# Designing a minibinder for a DUF2147 protein

The target is a DUF2147 domain-containing protein from Terriglobus.

Target sequence: MKYWIACAVLIAAPLAARAASPANAAGIWSTTGEVSGVSVVETCTFTQDADAKIAGSCLVDGKAYPTTGTVKEETVTWQHGGNYQGTDFIITYTGKLGTDGAITGTMGVDPFNVDGSFTSKKAAK

Starting binder: SEEEQLERDTKELEKIIKELKELVEKVKGNEKATVKLFKKYARIIIERFPINSKVMKALRKVAYKELGEKNAKDFMKHIWHIYMRQP

Co-folded model of the target and the binder:
Amino acid sequence: MKYWIACAVLIAAPLAARAASPANAAGIWSTTGEVSGVSVVETCTFTQDADAKIAGSCLVDGKAYPTTGTVKEETVTWQHGGNYQGTDFIITYTGKLGTDGAITGTMGVDPFNVDGSFTSKKAAK
Amino acid sequence: SEEEQLERDTKELEKIIKELKELVEKVKGNEKATVKLFKKYARIIIERFPINSKVMKALRKVAYKELGEKNAKDFMKHIWHIYMRQP
């Protein structure tokens, strides 16, 4: 009788905690985005250190803005300043690096407290 | 004197935003009327003040204080849109 019951045995493989490595965000990135009807276009040059910290600059309308950020797994976050007609603001980007090599995500602008979306693609060489 | 000007601008901003608050309360529940008020008052503020970082921070602070989080966030979107589309 025990040999006549075909039980589907769920093989519970041990859950090995995989050490999640930060993605590599170093390089030159072309970003296009929009915040509540306002276009954002920039080119960023990033370095990434051993602690997964991003440093570099983003070029917006011919002006370079110092940029910092972090990487955790596939999530890439960076921020830089901006200025328009004498108002300083900070743009923060939070995105995910996809298998296609693009970063997509959301952006926020302080002090306005508005949100938008963006796509970044690695620039050719 | 710049601090004195910012203090005067902040007090004027408070007066304008309190006026907006009262009008929004009168049309409570009418989203189209509320948006129209936000656009009108955003334009008034941007045209009246020499907008800069200090004035914009004061405006956000006053807006959150007087309008509450939801209305202030929505109002600041109209400020952003109108300000960033100026020539």

None of these binders has been made or tested, so all structures and binding effects are predictions.

## Helix 4 and the binder's loops

Should we expect Ile79→Phe, in the binder's helix 4, to leave binding intact or change it? The prediction is a change for the worse. Ile79 rests against target Phe112, and a rigid ring may be too bulky there, but the mutant has no reliable bound structure to check this against.

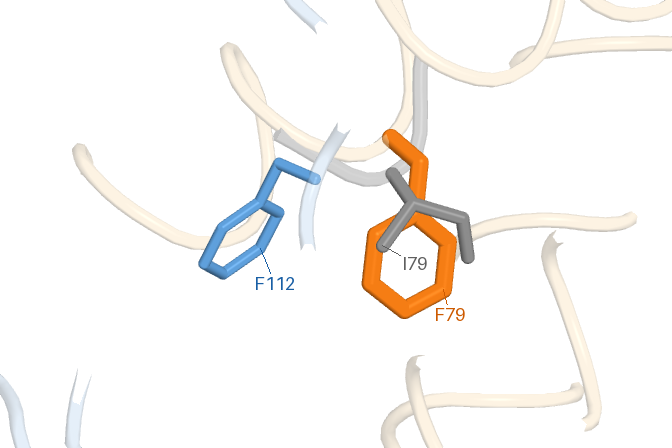
Ile79→Phe is shown beside target Phe112, with the old side chain gray, the new one orange and the target blue. Each close-up shows one of several predicted models, with close polar atoms joined by dashes; the text counts only contacts that most of the models share.

Would Tyr83→Phe with Gln86→Asn bind any differently from the running best, still the starting design? Yes, it is predicted to bind more weakly. Binder Tyr83 lies against target Tyr84, Thr87 and Phe112 and hydrogen-bonds to Thr87 and the backbone of Tyr84 and Gln85. In the binder's tail, the Gln86 backbone also bonds to target Tyr84. Losing the tyrosine hydroxyl is a plausible cost, though the mutant's placement is uncertain.

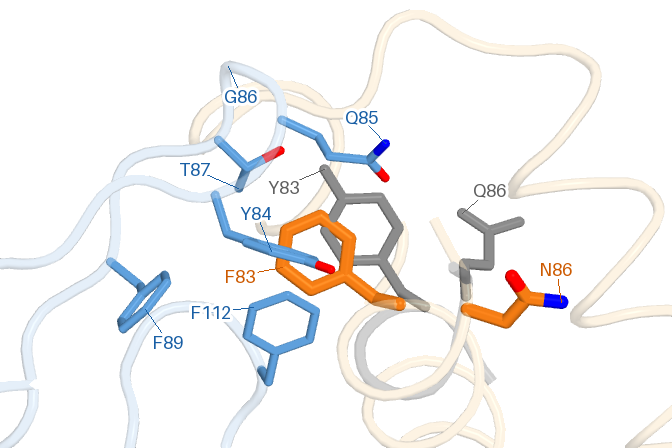
Tyr83→Phe and Gln86→Asn appear with target Tyr84, Gln85, Thr87 and Phe112.

Is Asn52→Asp with Arg85→Tyr deleterious to binding? Yes, as modelled. The binder's loop residue Asn52 only grazes target Gly86 and Thr87, and its Arg85, in helix 4, has no lasting partner. With no dependable model of the mutant complex, the contacts leave this unexplained.

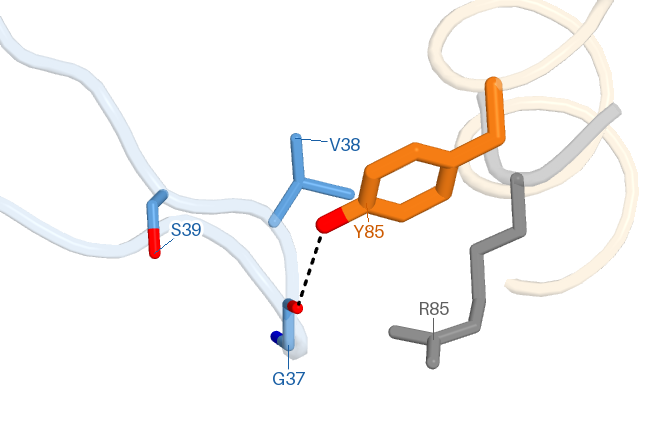
Arg85→Tyr is shown near target Gly37, Val38 and Ser39.

Should we expect Trp80→Tyr with Arg85→Thr to preserve binding or change it? Predicted binding changes greatly for the better, and this mutant becomes the running best. Binder Tyr80 covers the same hydrophobic patch as tryptophan, target Val35, Val38, Val109, Phe112 and Val114, without the hydrogen bond to the Val35 backbone. Binder Thr85 brushes target Val38 and Tyr84. Nearby, binder His81 gains a bond to the backbone of target Ser36, while binder Lys77 eases off target Val114. Smaller side chains may let the helix settle differently, but neither swap can take the credit alone.

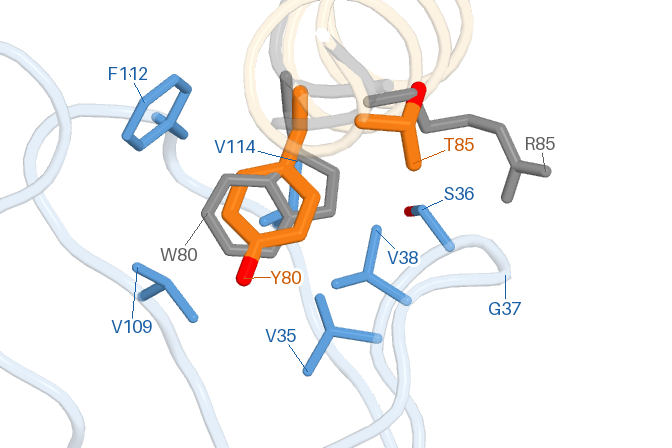
Trp80→Tyr and Arg85→Thr appear with target Val35, Val38, Val109, Phe112 and Val114.

## Polar contacts and aromatic packing

Would Tyr64→Lys with His81→Thr bind any differently from the running best? Yes, far more weakly by prediction. Binder position 64, in helix 3, loses its hydrogen bond to target Asn113. Binder Thr81 still bonds to the backbone of target Ser36 but lacks histidine's packing against Gly37. A flat ring may suit the exposed backbone of a glycine, although the two losses cannot be separated here.

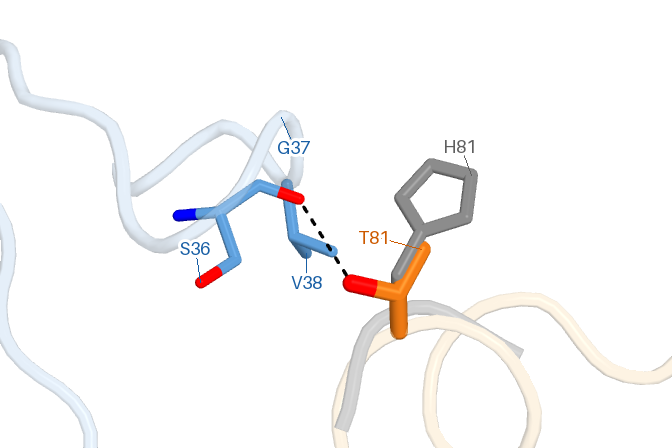
His81→Thr is shown with target Ser36, Gly37 and Val38.

Is Lys73→His with Ile79→Tyr harmful to binding? Yes, the computed effect is harmful. Binder Lys73 forms a salt bridge with target Asp115, whereas the shorter, mostly neutral histidine hardly reaches it. Binder Tyr79 still meets target Phe112, so the missing charge pair is a likely cause, though a ring at 79 is also unfavorable in the earlier single mutant.

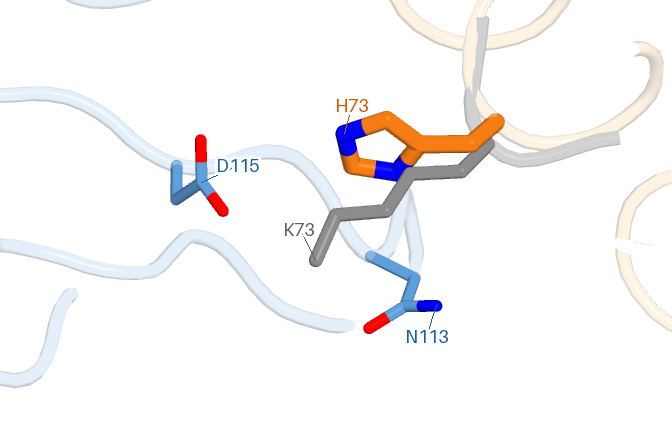
Lys73→His appears beside target Asn113 and Asp115.

Should we expect the loop swaps Ile51→Asn and Pro87→Gln to leave binding intact? No, the prediction is much worse. Binder Asn51 turns a glancing contact with target Thr87 into backbone hydrogen bonds. In the tail, however, binder position 87 loses its light touch on target Gln85, and binder Gln86 loses its bond to target Tyr84. Proline's stiffness may help hold that tail in place.

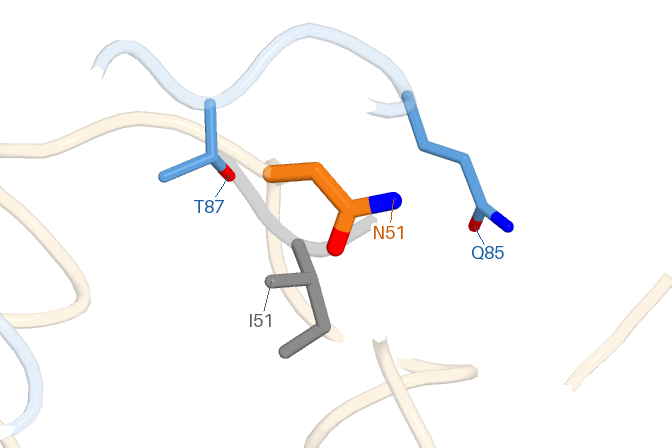
Ile51→Asn is shown with target Gln85 and Thr87.

Would Met76→Ile with Tyr83→Met make a difference to binding? Yes, it is expected to be far weaker. Binder Ile76 keeps the contact with target Phe112. Binder Met83 lies against target Thr87 and Phe112 but gives up tyrosine's hydrogen bonds and its packing with target Tyr84. The salt bridge from binder Arg60 to target Asp110 also disappears. Methionine seems to supply only part of what a hydroxyl-bearing ring offers.

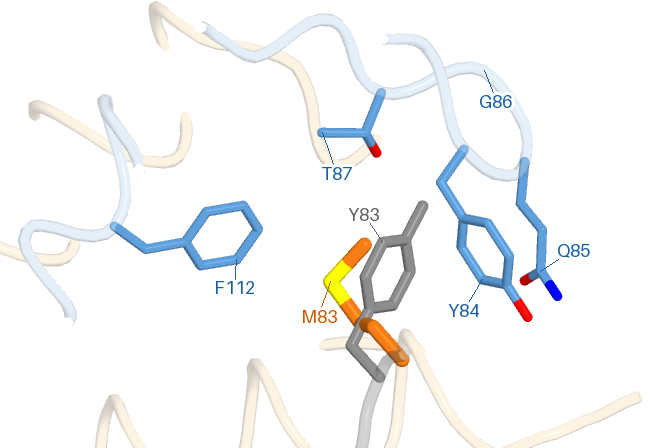
Tyr83→Met appears among target Tyr84, Gln85, Thr87 and Phe112.

Is His81→Ile with Tyr83→Ser deleterious? Yes, severely so for predicted binding. Binder Ile81 touches target Ser36 but has no polar group to bond with it, and little Ser83 retains only its contact with target Phe112. The bridge from binder Lys73 to target Asp115 goes too. Both swaps remove a ring and hydrogen bonding, so either could be costly.

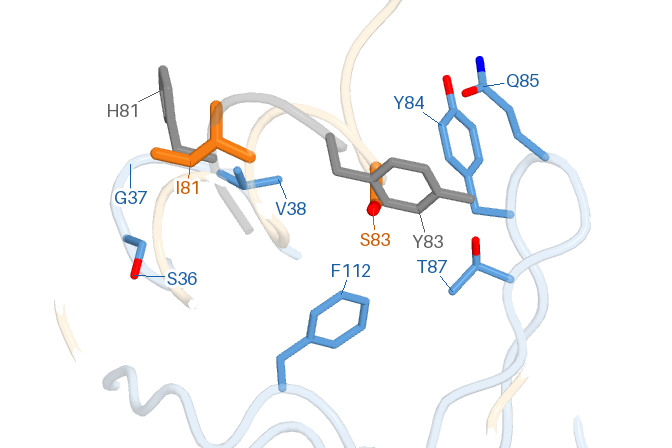
His81→Ile and Tyr83→Ser are shown with target Ser36, Gly37, Tyr84, Thr87 and Phe112.

Should we expect Tyr80→Phe with Tyr83→Met to leave binding as it is, or change it? Modelled binding changes sharply for the worse. Binder Phe80 keeps the same hydrophobic partners. Binder Met83 contacts target Tyr84 and Phe112 but loses the bonds to Gln85 and Thr87, which points toward position 83 without clearing position 80.

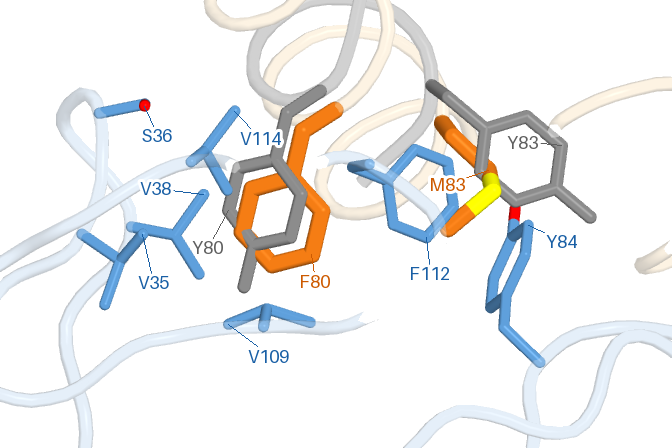
Tyr80→Phe and Tyr83→Met appear with target Val35, Val38, Tyr84 and Phe112.

## Around target Phe112 and Asn113

Would Arg60→Val, in helix 3, bind any differently from the running best? Yes, it is predicted to bind more strongly, and the swap is carried forward. Arginine bridges to target Asp110 and both bonds to and leans on target Pro111. Valine trades these for packing against target Phe112, which binder Ile79 now leaves. Covering a hydrophobic ring may be worth more here than polar contacts that compete with water.

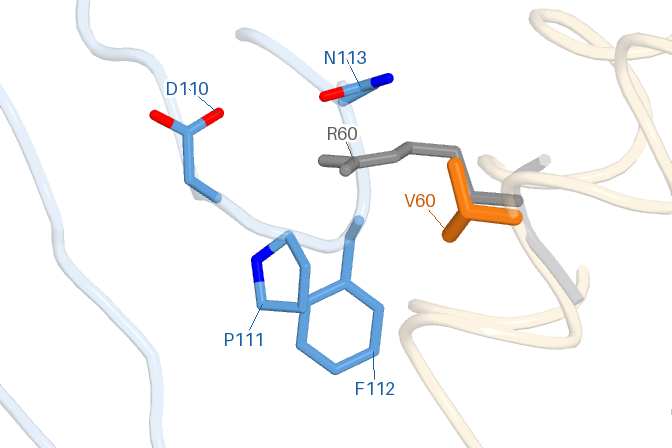
Arg60→Val is shown with target Asp110, Pro111, Phe112 and Asn113.

Is the reversal Tyr80→Trp deleterious? No, it is about neutral in the prediction, and the running best keeps tyrosine. Tryptophan covers the same patch and restores the bond to the backbone of target Val35, with no evident benefit. The earlier large gain may therefore owe something to binder Thr85, though the background now differs at position 60.

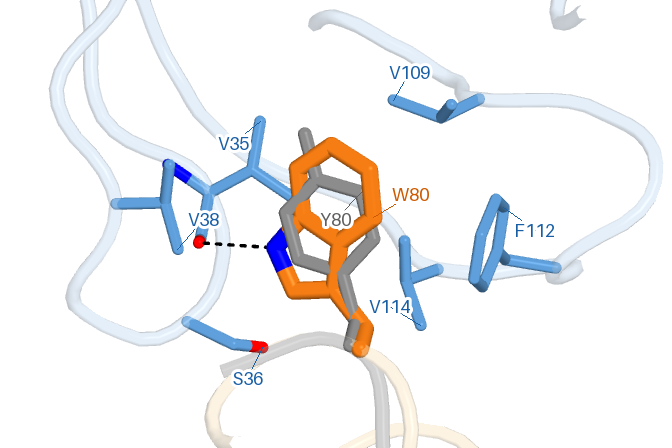
Tyr80→Trp appears against target Val35, Val38, Val109, Phe112 and Val114.

Should we expect Met56→Asp to leave binding intact or alter it? Computed binding becomes far worse. This helix 3 methionine nestles against target Thr87, Pro111 and Phe112. Aspartate bonds to Thr87 and still touches Phe112 but loses Pro111, and binder Tyr83 loses its bond to target Gln85. Placing a charge against this greasy surface probably costs more than the new bond repays.

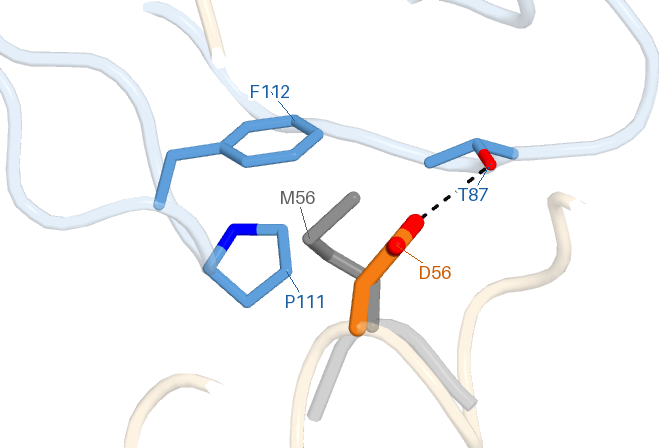
Met56→Asp is shown with target Thr87, Pro111 and Phe112.

Would Phe49→Ile with Tyr64→Lys bind any differently? Yes, more strongly as modelled, making this the running best. Binder loop position 49 has no persistent target contact before or after, and position 64 only skims target Asn113. The gains appear elsewhere: the backbone of binder Ile51 bonds to target Thr87, while binder Val60 packs against target Asn113 and binder Lys73 bonds to its backbone. The benefit looks indirect and cannot be assigned to either swap. Since Lys64 is tolerated here, His81→Thr becomes the likelier cause of their earlier joint loss.

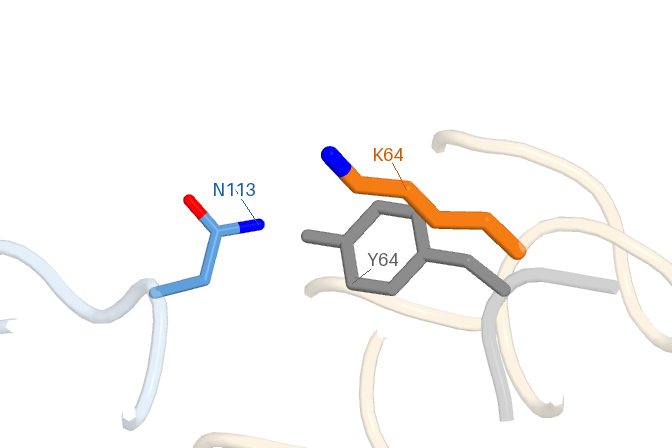
Tyr64→Lys appears beside target Asn113.

Is Val60→Ile with Lys77→Met detrimental? Yes, the predicted loss is large. Binder Ile60 contacts target Pro111 and Phe112 but leaves Asn113, binder Met77 settles against target Val114, and binder Ile51 loses its bond to target Thr87. The new packing may shift the helices, but these contacts do not readily explain so large a drop.

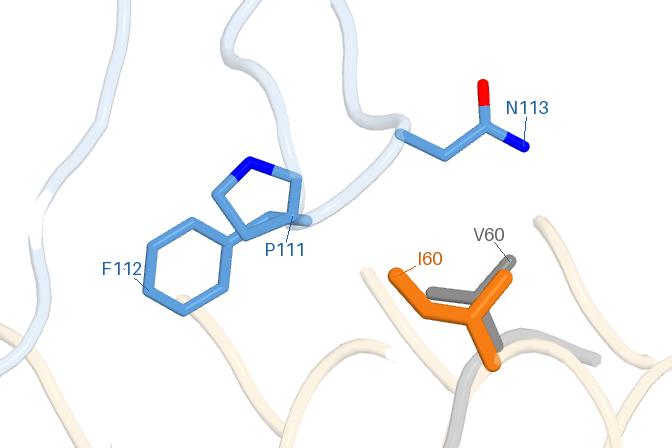
Val60→Ile is shown with target Pro111, Phe112 and Asn113.

## Both ends of helix 4's binding face

Should we expect Lys73→Arg to preserve binding or change it? It changes predicted binding for the worse. Lysine bonds to the backbone of target Asn113 and pairs with target Asp115, while arginine only brushes Asn113. The charge is unchanged, so the site apparently depends on lysine's reach and shape.

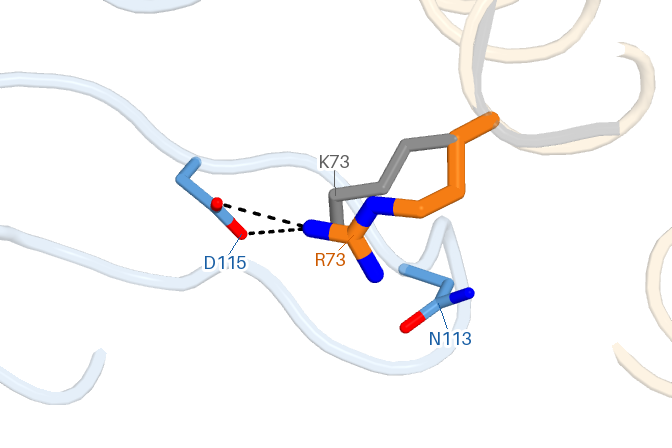
Lys73→Arg appears with target Asn113 and Asp115.

Would His81→Gln with Met84→Asn bind differently from the running best? Yes, it is expected to bind far more weakly. Binder Gln81 loses the bond to target Ser36 and the close fit against Gly37. Binder Met84 spans target Val38, Tyr84 and Phe89, whereas asparagine keeps only Val38, probably being too short and polar for that cluster.

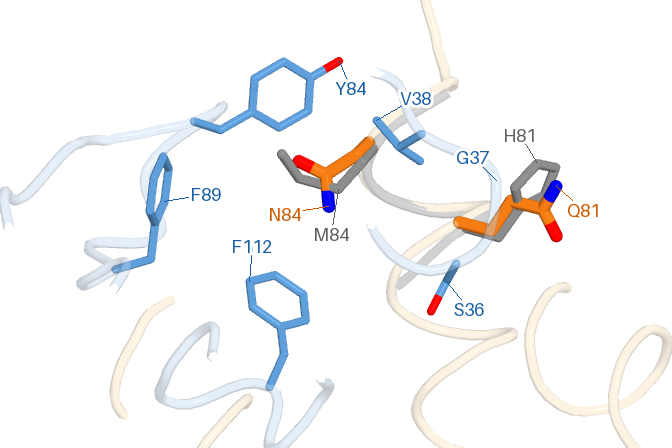
His81→Gln and Met84→Asn are shown with target Ser36, Gly37, Val38, Tyr84 and Phe89.

Is Val60→Ser with Tyr83→Met deleterious? Yes, strongly so in the prediction. Binder Ser60 exchanges valine's packing for a bond to the backbone of target Pro111. Binder Met83 keeps target Phe112 and makes a backbone bond to Tyr84, but loses tyrosine's other contacts. Both swaps thin the packing at their sites, and both may contribute.

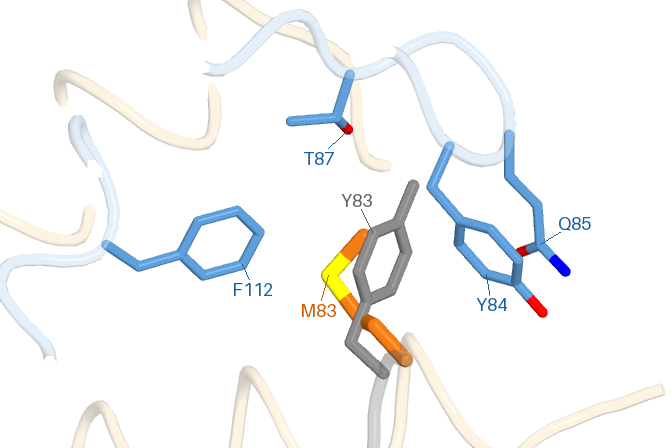
Tyr83→Met appears with target Tyr84, Gln85, Thr87 and Phe112.

## The whole interface

The best design carries Phe49→Ile, Arg60→Val, Tyr64→Lys, Trp80→Tyr and Arg85→Thr, and is predicted to bind far better than the start.

Its sequence: SEEEQLERDTKELEKIIKELKELVEKVKGNEKATVKLFKKYARIIIERIPINSKVMKALVKVAKKELGEKNAKDFMKHIYHIYMTQP

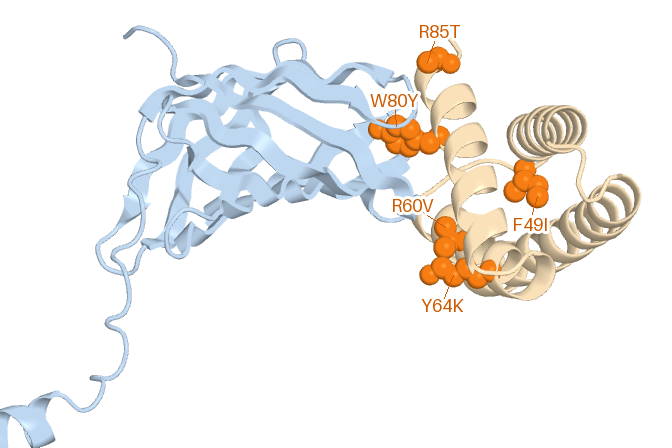
The final complex shows the target in pale blue and the binder in pale orange, with side chains that differ from the start as orange spheres.

The predictions favor a binder that surrounds target Phe112 with hydrophobic side chains: Met56, a compact Val60, Met76 and an aromatic ring at 80, where tyrosine and tryptophan serve about equally. Binder Met84 extends that surface to target Val38, Tyr84 and Phe89.

They also favor well-fitted polar groups: binder Lys73 for target Asn113 and Asp115, binder His81 for target Ser36 and Gly37, and binder Tyr83 for target Tyr84, Gln85 and Thr87. Every mutant lacking Tyr83 fares worse, although the evidence at binder positions 76, 81, 83 and 84 comes only from paired swaps.

On the binder, the predictions argue against aspartate at 56, aromatic rings at 79, arginine in place of Lys73, and giving up hydrophobic packing merely to add a hydrogen bond.